The target is a DUF6922 domain-containing protein from Capnocytophaga.

Target sequence, whose residues appear below without a chain prefix: MKSAFLDKKFRDCIHPRVFWDCNFEELDIKKDKVFIIGRVLMRGTDKEIHFIEDNFSLKEIKEAVEKSTEVDDICVNYYRKLYLYESRRK

Starting antibody Fv, with VH and VL each numbered sequentially: VH: EVQLVESGGGLVQPGGSLRLSCAASGYDFDDDMVNWVRQAPGKGLEWVGRIFMYIGIPQYSGKFKGRFTISADTSKNTAYLQMNSLRAEDTAVYYCARRSIVGLNNSAVWGQGTLVTVSS VL: DIQMTQSPSSLSASVGDRVTITCRSSQSILSSYGKNNLEWYQQKPGKAPKLLIYKTSNLQSGVPSRFSGSGSGTDFTLTISSLQPEDFATYYCFQNSVETSTFGQGTKVEIK

Modelled complex:
């Protein structure tokens, strides 16, 4: 139920140019979550990256970048440390 | 336009301390990491450490045995390298280098370097 | 820290030559996530280094296509397919795939 709303927000916020190598209209924010997060983090504008940060938990982002083929090890290192940092500030 | 300016280099005696600064202009550092890299005269590049600017967490080469501390002040868009117990072999040009953690344009910006000379 | 060893330490070459530089790590830099972040830098005297290659084989924007990178795990290669006058410089590999990073000792490419 939540995925249809999130999918609309994804299509409103993310420009199709980020996914130039695939069919943007066939992407599913739920099914393709790992790919979408990784691609937007590496190729998105600041606003598009904020969409990811605003609509996924740090745990979800950390787990996605750990699996993604789109991101480099610096990105993984950062989100692992960010997750621990924010967890401990509670 | 993004620029990085290192400062704080100079002549210092063995055992002394020095703090280097890496100030950025043209954008905020929040989504970046800053690397410190040094090069002794006639020698190769050596990674000293880095800091993730937003969370303030540094990582270090083990070579320096805790003598160096990296910190950040995001309100001034500045990263720092605190060097203590300096030795002659620490004589080098010290560079800071920006790397974006996310986004397309992620590793192109280096400062011009600041010279640190450790001699008696 | 992981050691990065470049070979050769220096070489002499002529304009137009194919140049190959290798970089070997003391242990695999393939992360537990299946990634390598091996970079190649060019440095000319008195200048800051310039990034040529990132993620082992990706050409940085503005870098001529005569530069290429390859490798995996512990063995990596920078190739210049046809050396140009502006390519006489020192080249460094840089591992950036684990918690700490390391430069190779450098390879100086000189005019013959």

All structures and outcomes here are computed predictions, not measurements.

The first trial makes VL S31→G in CDR-L1, where the serine hydrogen-bonds to target D73. With this substitution, predicted affinity falls sharply. The variant has no reliable pose, so its contacts are unknown, though glycine removes the hydroxyl and may loosen the loop.

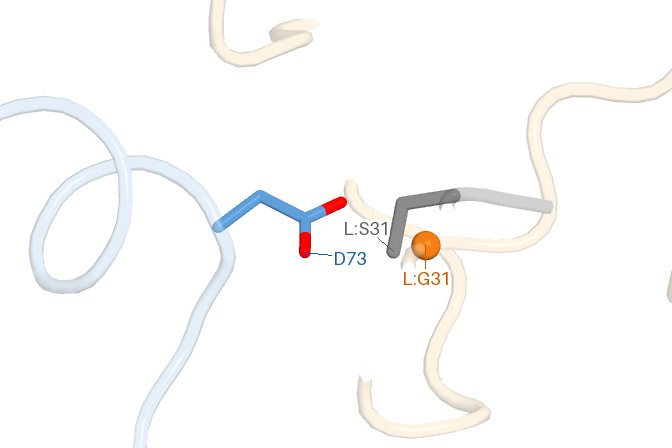
VL S31→G overlaid on the baseline pose near D73, with the old side chain gray, the new one orange and target residues blue. Throughout, dashed lines are the polar contacts of just the one model drawn; the description keeps to bonds found in a majority of the models.

VL S31→T replaces the same D73-bonding serine. In our computational screen, it is predicted to weaken binding greatly. Again no dependable pose emerges. Threonine keeps a hydroxyl, which suggests that size or backbone preference also matters here.

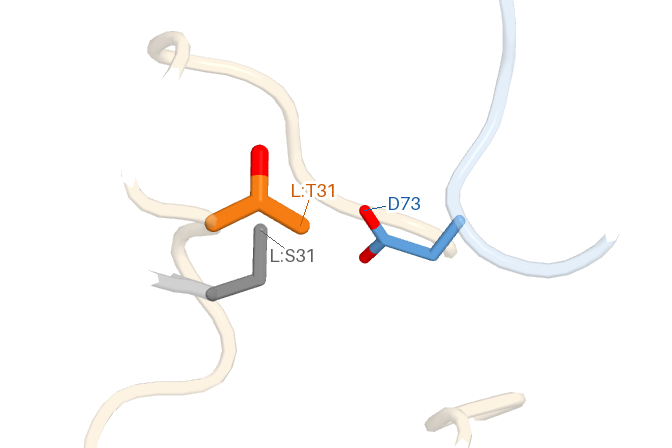
VL S31→T overlaid on the baseline pose near D73.

VL N96→R changes a CDR-L3 residue lying against I74. The flag on it is a predicted affinity gain, and it becomes the baseline. Arginine keeps the I74 contact, and VL K55 gains a salt bridge to D72. The VL S31 hydrogen bond to D73 goes, as do the contacts of VH F52 with N77 and VL Y33 with E66. Positive charge may suit the acidic D72 and D73 nearby, although the arginine forms no salt bridge itself.

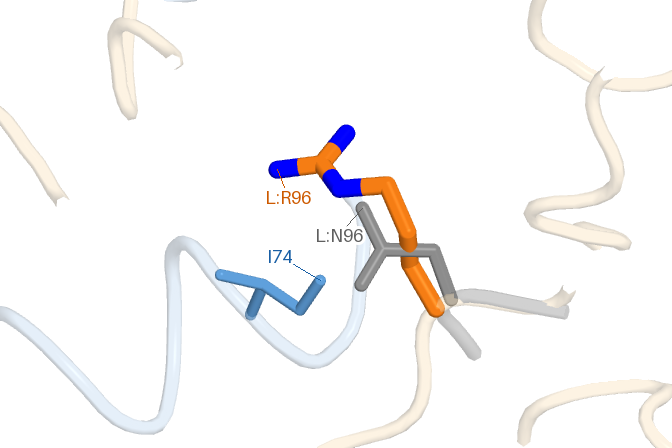
VL N96→R beside I74, with the old binder overlaid on the new pose.

VL S31→T returns on this baseline, where the serine simply rests against D73. Swapping it in is expected to leave a far weaker binder. No trustworthy pose results, so the position seems sensitive even without its hydrogen bond.

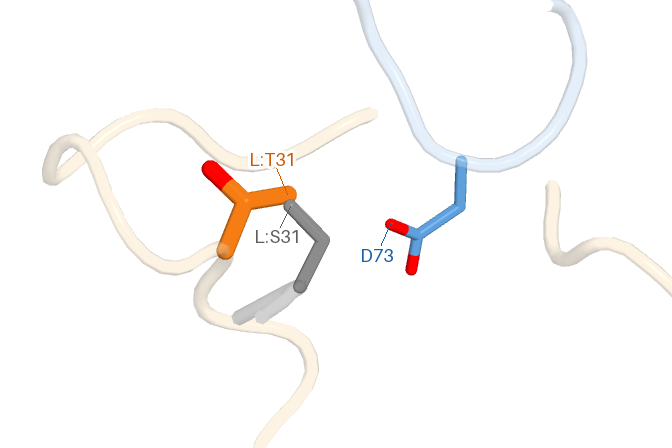
VL S31→T overlaid on the baseline pose near D73.

VL Y33→T removes a CDR-L1 ring that lies against D73 and V76. Where it is made, predicted affinity is roughly preserved, and the baseline stays. Threonine hydrogen-bonds to the V71 backbone, perhaps making up for the lost packing.

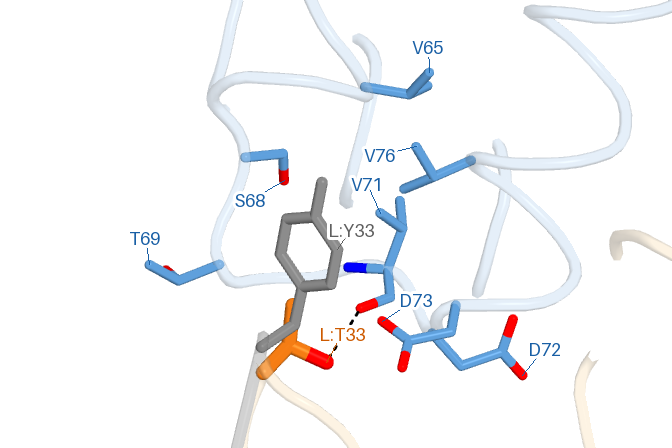
VL Y33→T with V71, D73, V76 and their neighbors.

VH G103→S alters a CDR-H3 glycine whose backbone hydrogen-bonds to that of L41. The screen predicts weaker binding. Serine bonds to the G44 backbone instead, and VH L104 gains packing against M42. These appear to be poor compensation for the main-chain pairing with L41.

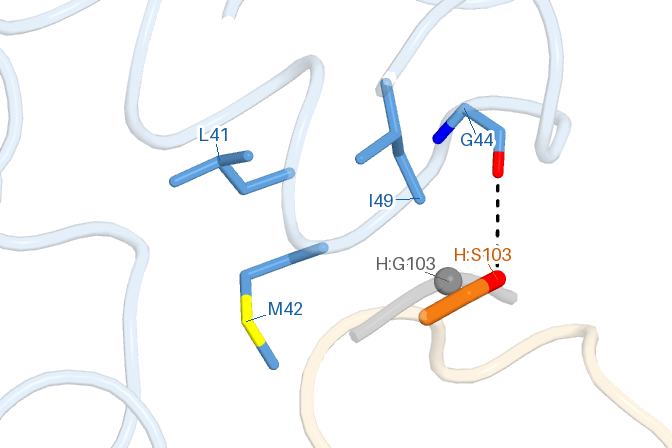
VH G103→S with L41, M42, G44 and I49.

VH N106→H changes a CDR-H3 residue with no consistent target contact. It is flagged as a likely no-op for affinity and is not kept. Histidine only grazes D72, while VL N37 loses its hydrogen bond to that residue and the backbone bond of VH L104 moves from M42 to G44. The changes may simply cancel.

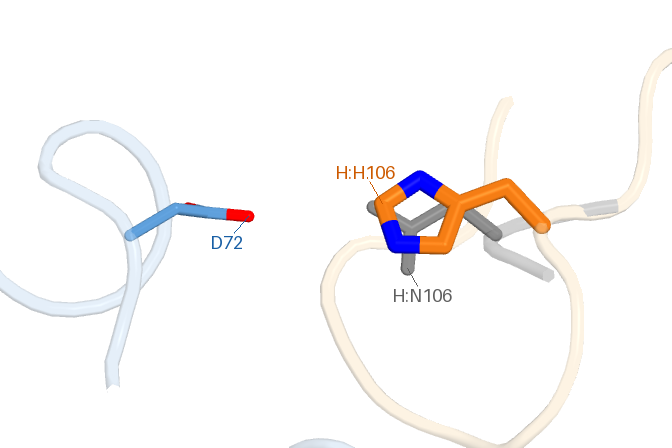
VH N106→H near D72.

VH G103→Y puts a ring in place of the glycine paired with L41. Swapping it in should, by prediction, leave a much weaker binder. Tyrosine leans on M42, but the L41 bond disappears, along with the backbone bond from VH L104 to M42. The side chain probably keeps the loop from approaching the target's main chain.

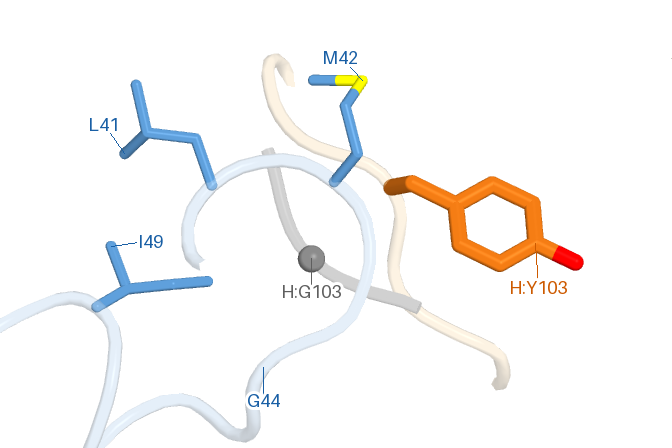
VH G103→Y with L41, M42, G44 and I49.

VL S31→Y enlarges the serine resting against D73. With it, modelled affinity drops steeply, and no pose is credible. Smaller, branched and aromatic replacements have all fared badly, suggesting that serine's particular size and shape suit this loop.

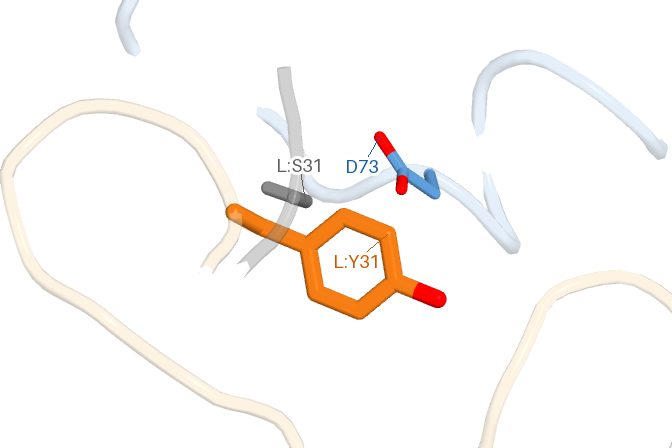
VL S31→Y overlaid on the baseline pose near D73.

VH D31→N neutralizes a CDR-H1 aspartate that hydrogen-bonds to Y78 but sits near the like-charged E53. The screen predicts essentially unchanged binding, so the baseline stands. Asparagine bonds to both E53 and Y78, and the VH L104 backbone bond shifts from M42 to G44. Relieving the repulsion is apparently not enough.

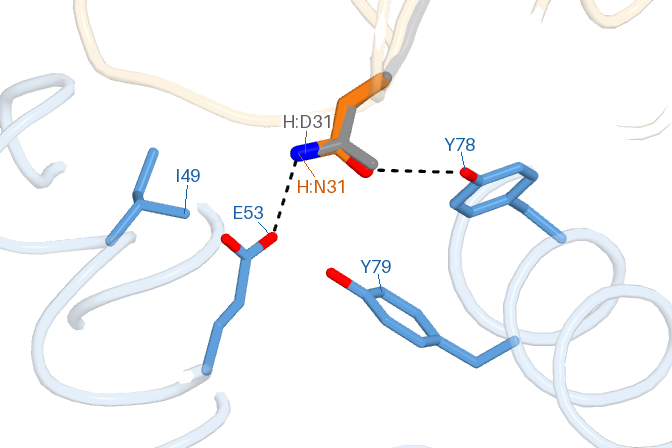
VH D31→N with I49, E53, Y78 and Y79.

The next trial combines VH G103→S / VL Y33→R / VL K35→N. Beforehand, the glycine pairs with L41, the tyrosine lies against D73 and V76, and the lysine brushes E70 and D72. The flag is a predicted affinity loss. Arginine makes a salt bridge with D73 and bonds to the S68 and V71 backbones, and asparagine bonds to D73. However, serine again trades L41 for G44, and VL K55 loses its salt bridge to D72. The serine was unfavorable alone and could account for the result, leaving the VL substitutions unresolved.

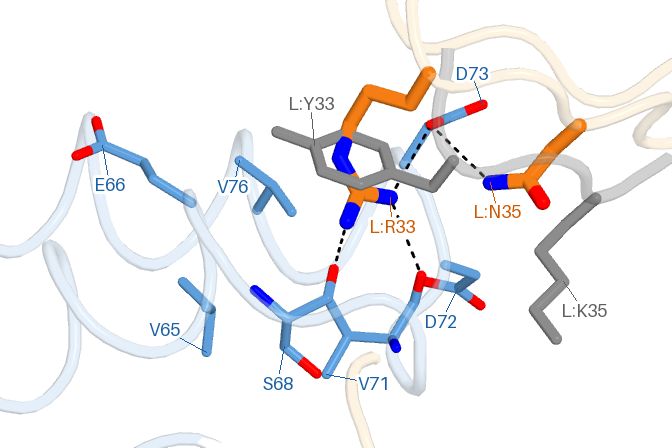
VL Y33→R / VL K35→N with S68, V71, D72, D73, V76 and their neighbors.

VH F52→K replaces a CDR-H2 ring set against Y78. Swapping it in is predicted to give a far weaker binder, with no reliable pose. Lysine presumably fits this hydrophobic spot poorly and may be repelled by the nearby K81.

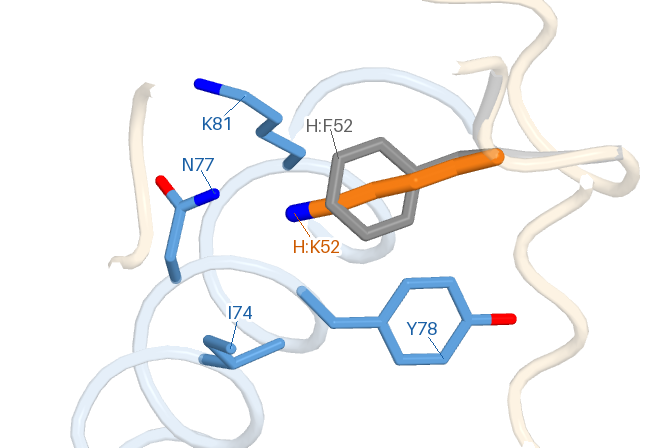
VH F52→K overlaid on the baseline pose near I74, N77, Y78 and K81.

VH D31→H revisits the aspartate near E53 that bonds to Y78. Where it is made, predicted affinity climbs, and the variant becomes the baseline. Histidine both hydrogen-bonds to E53 and rests against it. The Y78 bond goes, as do the contacts of VH Y54 with Y85 and VH L104 with R43. Since asparagine also removed the charge and bonded to E53, the ring's added packing may be the difference.

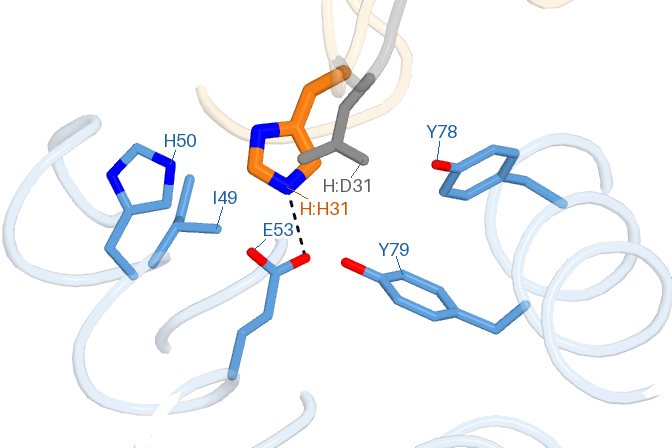
VH D31→H with I49, H50, E53, Y78 and Y79.

VH D30→R / VH L104→P / VL G34→K come together. The aspartate sits near E53 and bonds to Y78 through its backbone, the leucine skims M42 and R43, and the glycine has no consistent contact. The screen predicts stronger binding, and all three enter the baseline. Arginine keeps the Y78 bond without the like-charge pairing, proline lightly touches M42 and G44, and lysine finds no lasting partner. VH V102 gains contact with Y79. Better charge balance or a stiffer CDR-H3 could contribute, but no substitution can be credited separately.

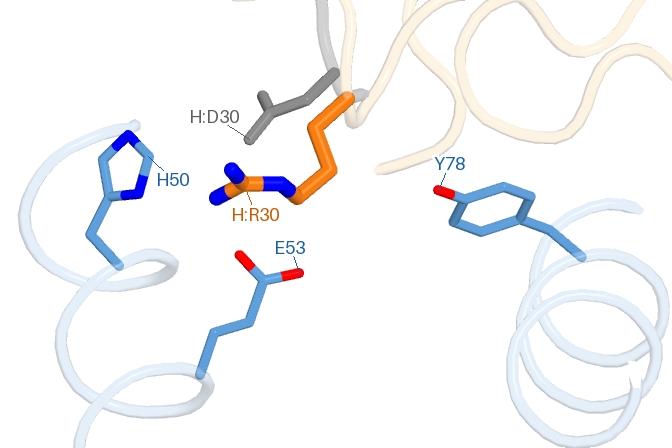
VH D30→R with H50, E53 and Y78.

VH G103→L tests the L41-paired glycine on this baseline. It is flagged for a predicted loss of affinity. Leucine reaches I49 and VH P104 settles against M42, but the L41 bond is gone. Added hydrophobic contact does not seem to replace it.

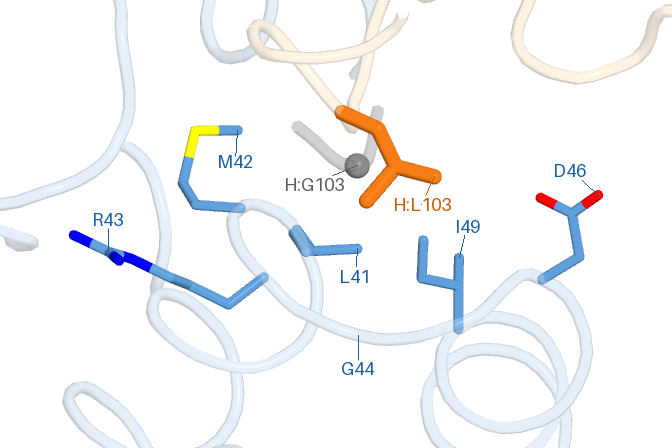
VH G103→L with L41, M42, I49 and their neighbors.

VH G103→W replaces the same L41-bonded glycine. Swapping it in is expected to leave a weaker binder. Tryptophan spreads across M42, R43 and G44 without the L41 bond. Every side chain tried here loses that bond, so it probably depends on glycine's small size or backbone freedom.

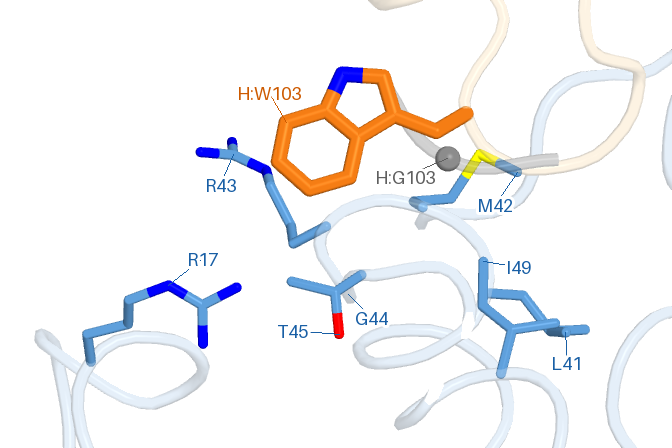
VH G103→W with L41, M42, R43, G44 and their neighbors.

VH R30→E / VL Y33→R / VL V98→L changes an arginine whose backbone bonds to Y78, a tyrosine lying along E70, V71 and D72, and a CDR-L3 valine against D73 and N77. With these substitutions, predicted affinity declines. Glutamate loses the bond and only brushes H50 and Y78. The new arginine forms a salt bridge with D73 and bonds to the E66 and S68 backbones, leucine keeps valine's partners, and VH V102 gains contact with L41. Returning an acid to the vicinity of E53 is a plausible cost, but this trial does not isolate it.

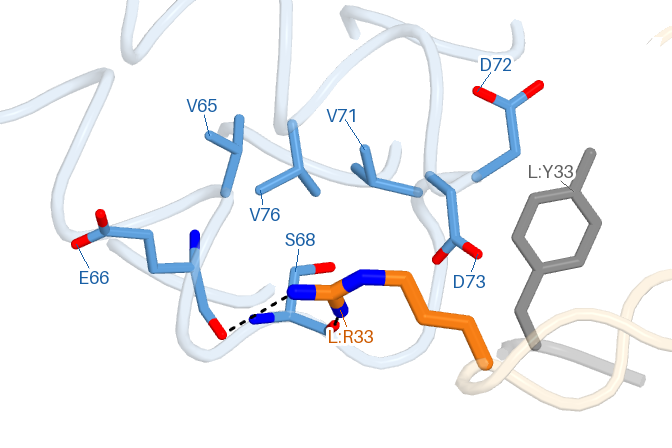
VL Y33→R with E66, S68, V71, D72, D73, V76 and V65.

The best design overall carries VH D30→R / VH D31→H / VH L104→P / VL G34→K / VL N96→R. It has a confidently modelled interface and is predicted to bind far better than the start.

Final sequence: VH: EVQLVESGGGLVQPGGSLRLSCAASGYDFRHDMVNWVRQAPGKGLEWVGRIFMYIGIPQYSGKFKGRFTISADTSKNTAYLQMNSLRAEDTAVYYCARRSIVGPNNSAVWGQGTLVTVSS VL: DIQMTQSPSSLSASVGDRVTITCRSSQSILSSYKKNNLEWYQQKPGKAPKLLIYKTSNLQSGVPSRFSGSGSGTDFTLTISSLQPEDFATYYCFQRSVETSTFGQGTKVEIK

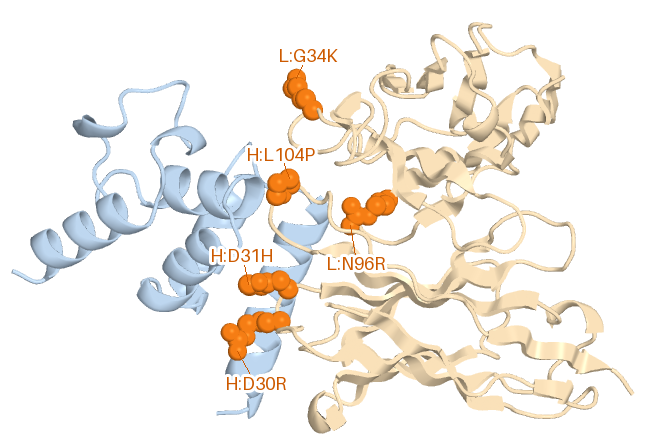
The final complex, with the target pale blue, the binder pale orange and side chains that differ from the start as orange spheres.

The predictions favor hydrophobic coverage of the target's helical face from I74 to Y85, supplied by VH M33, F52, Y54, I55, I57 and I101, with VH V102 against I49 and Y79. Of these, only VH F52 was varied, and the ring is strongly preferred to lysine. CDR-H3 does best with glycine at VH 103, pairing its backbone with L41.

Near E53, the predictions favor histidine at VH 31, which both bonds and packs. Arginine at VH 30 is also retained, though only tested in combination. Beside I74, they favor arginine at VL 96. The acidic D72 and D73 take hydrogen bonds from VL N37 and VL S32, and VL 31 is best left as serine. VL 33 tolerates threonine and VH 106 histidine, without gain.

The predictions argue against any side chain at VH 103, lysine at VH 52 and, more tentatively, acids facing E53. Extra contacts alone are a poor guide, since several variants add them while losing the L41 backbone bond and are predicted to bind more weakly.